# Nanobody substitutions against a Rap1a immunity protein

The target is a Rap1a immunity protein domain-containing protein from Betaproteobacteria.

Target sequence: MRRLILALALLTSGVAVAADSSTFQLRNADDLVVACSVPQDHALYANATGFCHGLLVGAYSYYNATVSAENRFICTPTPVPTRAKVMNEFVAWAKSRPQYMNDPPLDALFRYLAETYPCRK

Starting nanobody, numbered sequentially along the chain: QVQLVETGGGLVQPGGSLKLSCAASGSRFGFAKTGWYRQAPGKQRELVATMVYDRLIKSEDSVKGRFTISRDNAKNTVYLQMNSLKPEDTAVYYCNAFRPLPPPEDYWGQGTQVTVSS

Co-folded model of the target and the binder:
Amino acid sequence: MRRLILALALLTSGVAVAADSSTFQLRNADDLVVACSVPQDHALYANATGFCHGLLVGAYSYYNATVSAENRFICTPTPVPTRAKVMNEFVAWAKSRPQYMNDPPLDALFRYLAETYPCRK
Amino acid sequence: QVQLVETGGGLVQPGGSLKLSCAASGSRFGFAKTGWYRQAPGKQRELVATMVYDRLIKSEDSVKGRFTISRDNAKNTVYLQMNSLKPEDTAVYYCNAFRPLPPPEDYWGQGTQVTVSS
């Protein structure tokens, strides 16, 4: 008697990070996570990484220039972390928090920064 | 355009309790920093309590243990639970909400009167 063993192929999907031109419109925080997690072998890797790190620098520079001392809630640690460290950890942080992925991108980013780099006192 | 609306003020006897609410109307939410301030007659406005996202940052020493700030992100509302009220708590209470997004947005409510007297 031949028993047909159906081998159930477990599809181990590594989450395919599909960045395209609409991703860089940053409609929500999920687009930012996608842009910041494009794998190194992806055709858009350099563009997406540059965009991701540039967004961090631009947003934080504007925050520093425009937010009064009384309204500050993110404080840069010493030594200053690299852009790559900050954004890689933001991506990891975001993956366990789907409730923020429909928020505006900078709302999610600043929530992460406030949790990770709070001002003492 | 975002508007903050405070409710829950009123007249209360010493030792009583009130719960203030601050609801944000308008299109977008996700305030980073929220707080309650108060201004008594003839005095400058002073901080009562502040949160950054869901974390308490600061509470004025004279209200510690009596007042509790909290927020409900789903309702886009900030609360101030006020217990063991004293005559010196009599003031107009203002809600404040801040977003650091370009441009930074700093909103204030119109205030709600709290009067503590016999």
């Amino acid at each position: 008697m031949r028993r047909l063993i159906l081998a159930l192929a477990l599809l181990t999907s590594g989450v395919a990070v599909a960045a395209d031109s609409s991703t860089f419109q940053l409609r929500n925080a999920d687009d930012l996570v996608v842009a910041c997690s494009v794998p190194q072998d992806h055709a858009l890797y350099a563009n997406a990484t540059g965009f991701c790190h540039g967004l961090l620098v631009g947003a934080y520079s504007y925050y520093n220039a425009t937010v009064s001392a009384e309204n500050r809630f993110i404080c840069t640690p010493t030594p200053v972390p690299t852009r790559a460290k900050v954004m890689n950890e933001f991506v990891a942080w975001a993956k366990s928090r789907p409730q923020y992925m429909n928020d505006p991108p900078l709302d999610a980013l600043f929530r992460y920064l406030a949790e990770t780099y709070p001002c003492r006192k | 355009q975002v508007q903050l609306v405070e409710t829950g003020g009123g007249l209360v006897q010493p030792g009583g309790s009130l719960k203030l609410s601050c609801a944000a109307s308008g299109s977008r939410f996700g305030f980073a920093k929220t707080g309650w301030y108060r201004q008594a007659p003839g005095k400058q406005r002073e901080l009562v309590a502040t949160m950054v996202y869901d974390r308490l940052i600061k509470s004025e020493d004279s209200v510690k243990g009596r007042f509790t700030i909290s927020r409900d992100n789903a309702k886009n509302t900030v609360y101030l639970q006020m217990n063991s009220l004293k005559p010196e708590d009599t003031a107009v209470y203002y809600c404040n909400a801040f977003r650091p997004l370009p441009p930074p947005e700093d909103y204030w409510g119109q205030g709600t009167q709290v009067t503590v007297s016999s």

Every structure and binding outcome here is a computed prediction, with no measurement behind it.

## CDR3 beside target Y62 and L106

The first design combines P102Y and P103S in CDR3, and the predicted effect on binding is an improvement over the starting nanobody. Binder P102 rested against target Y62, which P103 only grazed. The new tyrosine lightly brushes target P104, L106 and D107, and the serine makes no lasting contact. Nearby, binder L101 gains target Y63, while binder P100 and P104 lose target F110 and T66, respectively. Removing the rigid prolines may let the loop settle differently, though neither substitution is tested alone. This design becomes the parent.

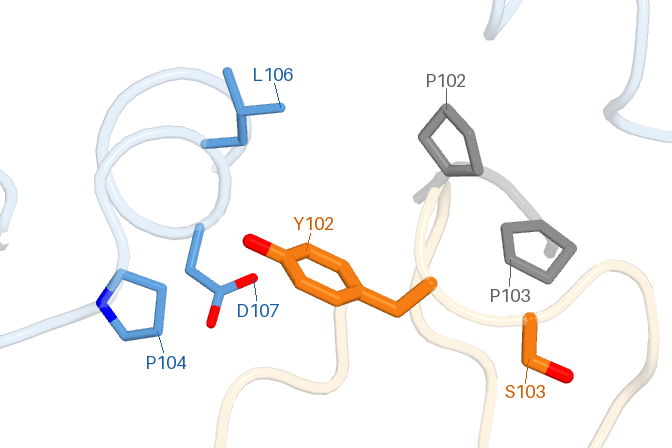
P102Y and P103S near target P104, L106 and D107, with the old binder laid onto the new pose, old side chains in gray, new ones in orange and target residues in blue. Throughout, dashed lines are the polar contacts of just the one model drawn; a bond that most other predictions lack is treated as absent in the text.

## The target's R111 helix and N71 edge

The variant with Y53N in CDR2 and F98Y in CDR3 is expected to bind much less tightly than the parent. Binder Y53 lies across target F110, R111 and A114 and hydrogen-bonds to the R111 backbone. Asparagine still touches and hydrogen-bonds to R111 but reaches neither F110 nor A114, and the salt bridge from binder D54 to R111 disappears. Binder Y98 keeps the contacts with target V67 and N71 and adds F73. The missing ring at 53 is the likelier cause, but the pair leaves that open. The parent stays.

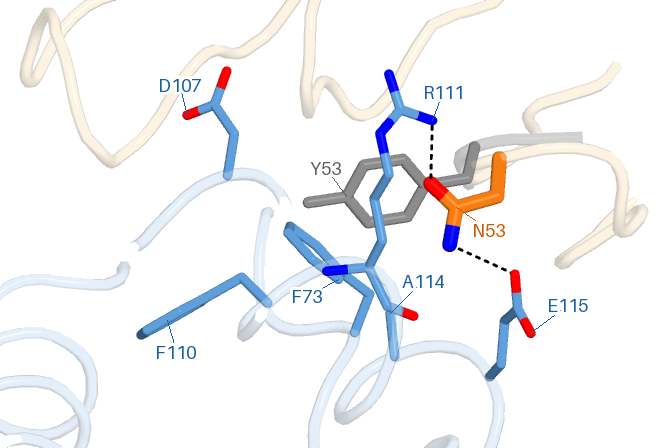
Y53N among target F73, D107, F110, R111, A114 and E115.

Should R28L in CDR1 and Y53H be made together, recognition of the target is predicted to deteriorate sharply. In the parent, binder R28 hydrogen-bonds to the backbone of target N102, which a leucine side chain cannot do. Histidine keeps a ring at 53, but a smaller, more polar one. The variant has no reliable docked arrangement, so its contacts cannot be read. Either substitution could be responsible, and both are dropped.

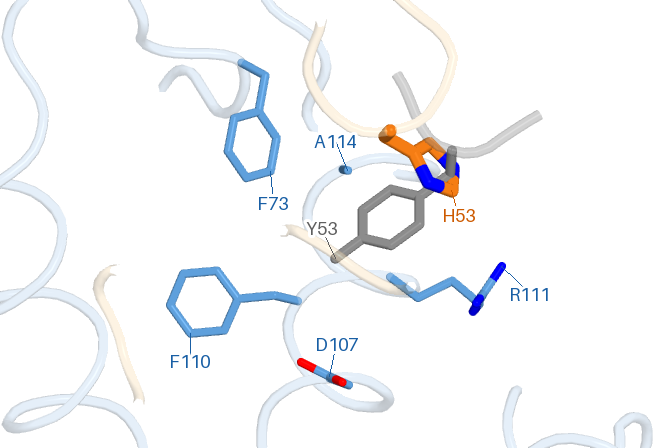
Y53H with target F73, D107, F110, R111 and A114.

With Y53K alone, computed binding comes out far weaker than for the parent, and the model cannot place the nanobody with confidence. Lysine replaces the flat surface that covered target F110, R111 and A114 with a flexible chain, and would bring positive charge close to R111. This design isolates position 53 and suggests that the tyrosine is an anchor. Y53 stays.

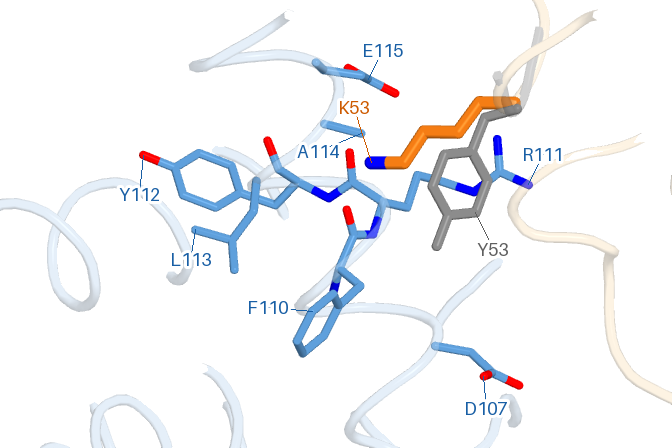
Y53K laid onto the parent's pose, near target D107, F110, R111, A114 and E115.

Per the model, D106Q in CDR3 probably lowers affinity for the target. Glutamine keeps the hydrogen bond that binder D106 makes to target N71, though it is longer and uncharged. Binder P100 gains target Y63 and binder Y102 gains target L106, while Y53 loses its hydrogen bond to the target R111 backbone. The local contacts do not explain the decline, although a small shift of the whole nanobody might. The aspartate is retained.

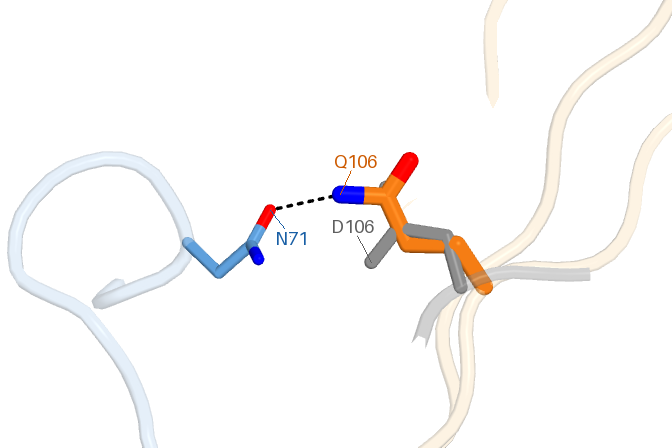
D106Q next to target N71.

The predicted effect of Y53M on binding, judged against the parent, is a large reduction. No dependable pose emerges. Methionine is hydrophobic and uncharged, so the trouble at this position probably goes beyond lysine's charge. Target F110, R111 and A114 seem to favor tyrosine's broad ring, its hydroxyl, or both. The parent is unchanged.

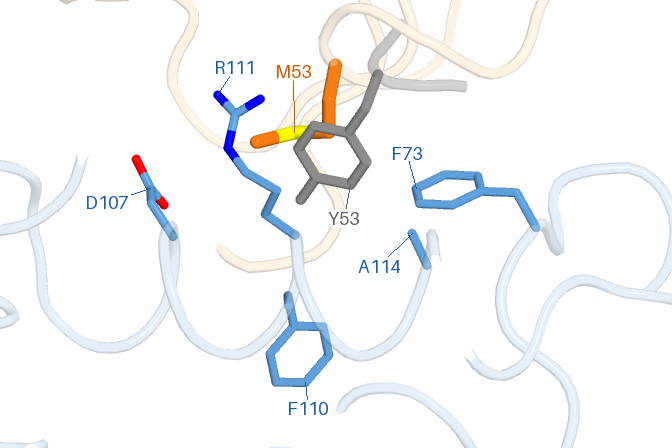
Y53M beside target F73, D107, F110, R111 and A114.

## CDR1 between target D107 and F73

The variant with G30P and A32T, both in CDR1, should bind far less tightly than the parent, according to the model. Binder G30 only skims target D107, and proline makes no persistent contact. Binder A32 sits against target F73, whereas threonine hydrogen-bonds to D107 instead. Binder K33 loses its packing against target N71 and F73, and Y53 loses its backbone hydrogen bond to target R111. A stiffer backbone or a branched side chain could each displace the loop. Neither is kept.

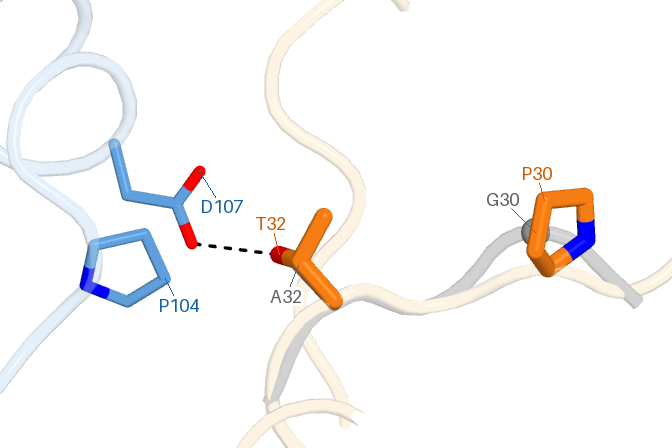
G30P and A32T near target P104 and D107, with the old binder laid onto the new pose.

If G30S is made, recognition of the target is expected to improve. Where glycine had only a glancing contact, serine nestles against target D107, hydrogen-bonds to it through a backbone contact, and also hydrogen-bonds to target R111. Binder P100 regains target F110. A small polar side chain appears to suit this charged stretch of helix, and unlike proline, serine keeps a backbone NH available. This design becomes the parent.

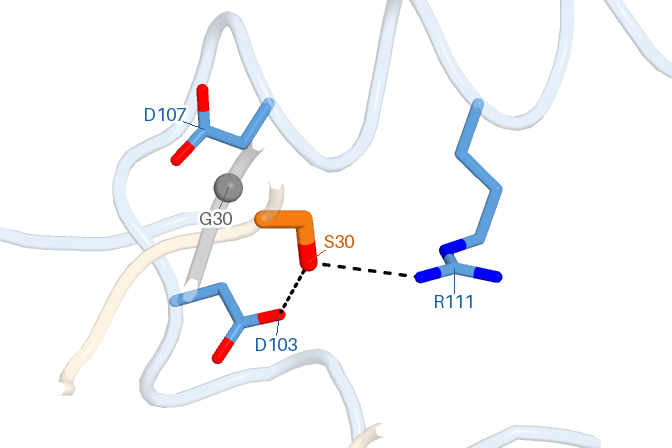
G30S with target D103, D107 and R111.

With S30N and D106H, modelled binding comes out much weaker than for the new parent. Asparagine still touches target D107 but loses serine's hydrogen bonds to D107 and R111. Binder H106 keeps the hydrogen bond to target N71 and now leans against it, while binder K33 loses both its N71 packing and its hydrogen bond to the target E70 backbone. Histidine may be crowding K33 out, but the blame cannot be divided between the substitutions. Both are discarded.

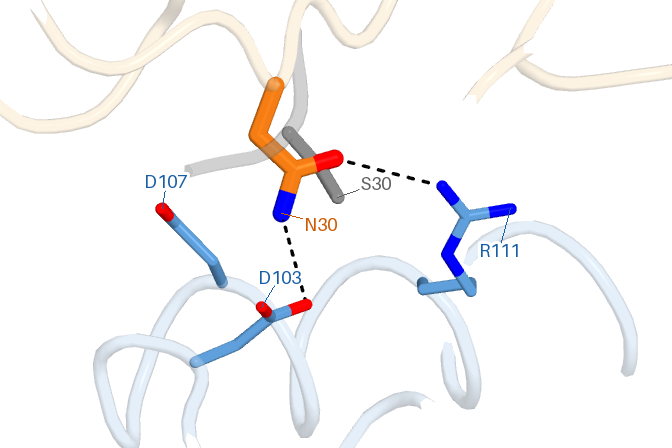
S30N with target D103, D107 and R111.

The model suggests that A32P lowers affinity. Proline meets target F73 just as alanine does, and binder Y53 gains a hydrogen bond to the target D107 backbone. The losses lie earlier in CDR1: binder S30 gives up its packing and backbone hydrogen bond with D107, and binder R28 no longer rests against target N102. Proline probably constrains the loop in a way that pulls those neighbors off the target. A32 stays.

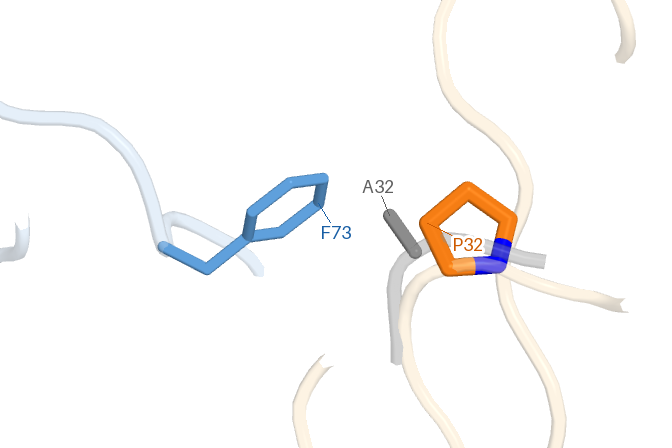
A32P beside target F73.

## The target's aromatic patch and N102 loop

Judged against the parent, the computed effect of V52L in CDR2 with L101E in CDR3 is a large reduction in binding. Binder V52 contacts target F73, and binder L101 fits among target A59, Y62, Y63 and F110. The variant yields no trustworthy complex. Burying a carboxylate in that hydrophobic patch would be costly, making glutamate the stronger suspect, though a bulkier residue at 52 could also crowd F73. Neither is carried forward.

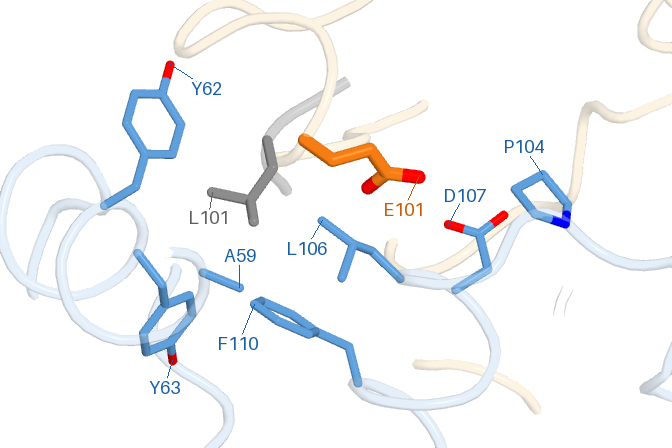
L101E among target A59, Y62, Y63, P104, L106, D107 and F110.

The R28L variant, now without a second substitution, is predicted to bind far less tightly than the parent. Binder R28 lies along target N102 and hydrogen-bonds to its backbone. With leucine, the model finds no convincing way to dock the nanobody. Arginine's reach and hydrogen-bond donors appear important at this polar loop, so the earlier pairing with Y53H says little about histidine itself. R28 is retained.

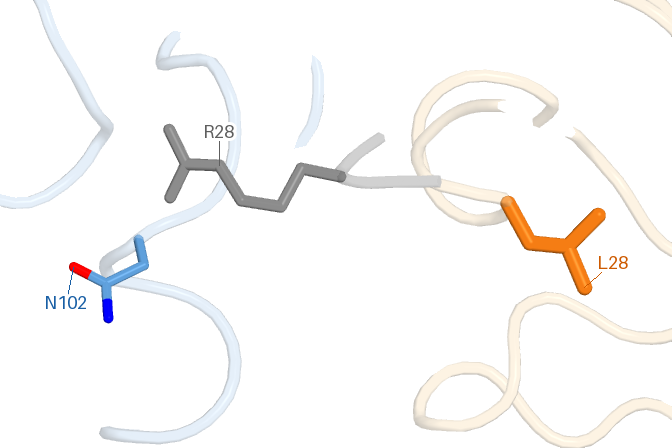
R28L laid onto the parent's pose, near target N102.

## The target surface around D103, D107 and R111

Should S30K and Y102G be made, predicted recognition continues essentially unaltered. Lysine keeps serine's packing and backbone hydrogen bond with target D107, and trades the hydrogen bond to R111 for a salt bridge with target D103. Binder Y102 was touching target L106, while glycine only brushes target Y62. Binder framework residue N73 gains target Y100 and D103, but binder R99 loses its salt bridge to D107 and Y53 its backbone hydrogen bond to R111. Gains and losses may cancel, and the parent stays.

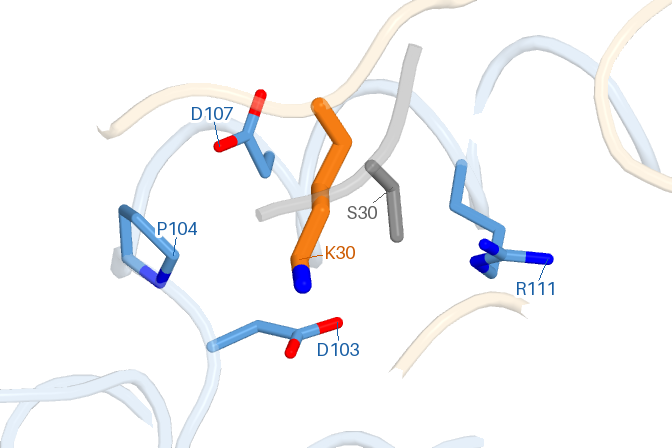
S30K near target D103, P104, D107 and R111.

With D54Y in CDR2 and Y102D in CDR3, predicted binding comes out far weaker than for the parent, and no pose is credible. D54Y removes the salt bridge to target R111, which may matter more because binder framework residue R71 holds a like charge nearby. Y102D replaces a ring touching target L106 with a carboxylate that could sit close to target D107. Either is a plausible cause, and both are dropped.

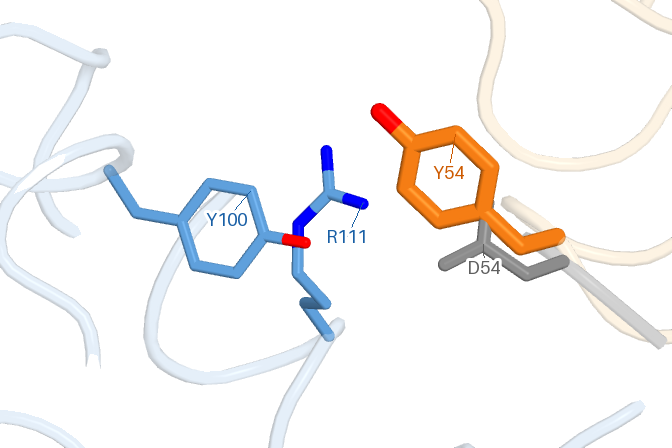
D54Y with target Y100 and R111.

Per the model, F29Y in CDR1 with Y102A probably boosts affinity. Binder Y29 skims target P104 and D107 much as phenylalanine did. Alanine gives up the contact with target L106 without forming a stable replacement, and binder S30 loses its hydrogen bond to target R111. These changes do not explain the gain, and neither substitution can take the credit alone, but a ring at 102 appears dispensable. This design becomes the parent.

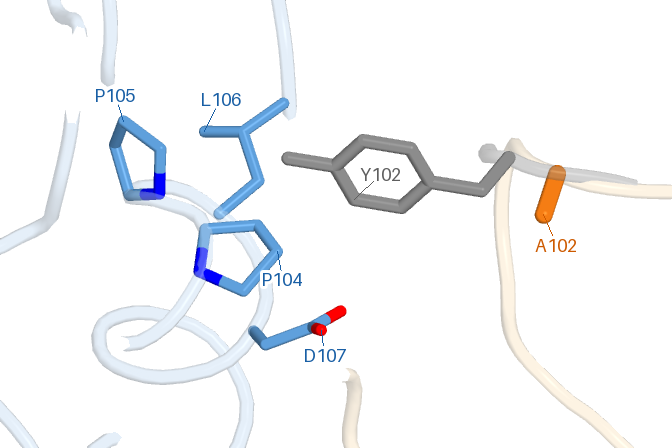
Y102A near target P104, P105, L106 and D107.

The expected effect of R28P with R99Y in CDR3 is a large reduction in binding. In this parent, binder R28 hydrogen-bonds to the target Q99 backbone, lies against N102 and D103, and forms a salt bridge with D103. Proline merely grazes target P104. Binder Y99 touches target D107 but cannot replace arginine's salt bridge, and binder S30 loses its D103 hydrogen bond and D107 packing. Stripping positive charge from opposite these aspartates probably outweighs the new hydrophobic contacts elsewhere. Neither substitution is kept.

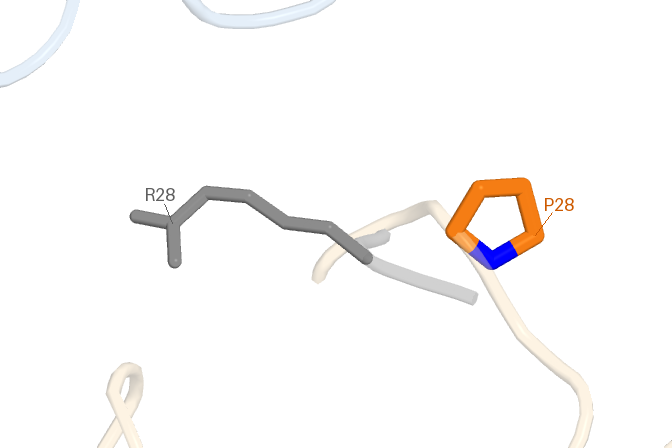
R28P, with the old binder laid onto the new pose and no target residue close enough to draw.

## What the target favors

The best design carries F29Y, G30S, P102A and P103S. It has a confidently modelled interface and is predicted to bind far better than the starting nanobody.

Final sequence: QVQLVETGGGLVQPGGSLKLSCAASGSRYSFAKTGWYRQAPGKQRELVATMVYDRLIKSEDSVKGRFTISRDNAKNTVYLQMNSLKPEDTAVYYCNAFRPLASPEDYWGQGTQVTVSS

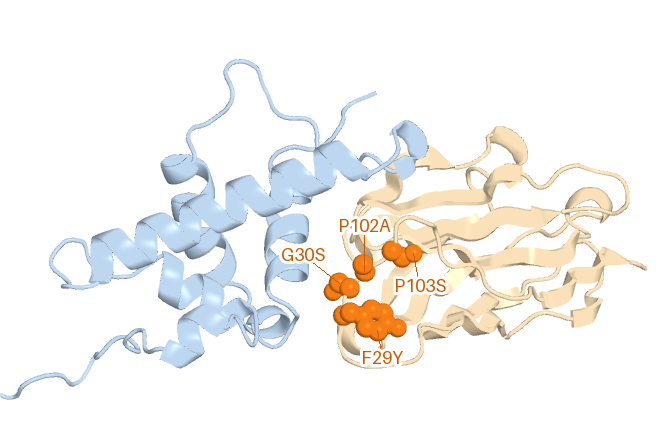
The whole final complex, with the target in pale blue, the binder in pale orange and side chains that differ from the start as orange spheres.

The predictions most clearly favor tyrosine at binder 53, across target F110, R111 and A114, and arginine at binder 28, against the target's Q99 to D103 stretch. Serine at binder 30 is favored over glycine beside target D107, and lysine there is tolerated together with Y102G. Single substitutions also support alanine at binder 32 and aspartate at binder 106.

Paired substitutions give less certain support for hydrophobic binder L101 in the target's A59, Y62, Y63 and F110 patch, binder V52 against target F73, and complementary charges: binder D54 opposite target R111 and binder R99 opposite target D107. Binder 102 and 103 need no steady target contact, and small residues serve there.

The predictions argue against replacing binder Y53 or R28, putting proline into CDR1 at the positions tried, or bringing acidic side chains toward the target's hydrophobic patch and D107. They also favor judging a substitution by its neighbors, since a residue can keep its own contact while the surrounding interface loses others.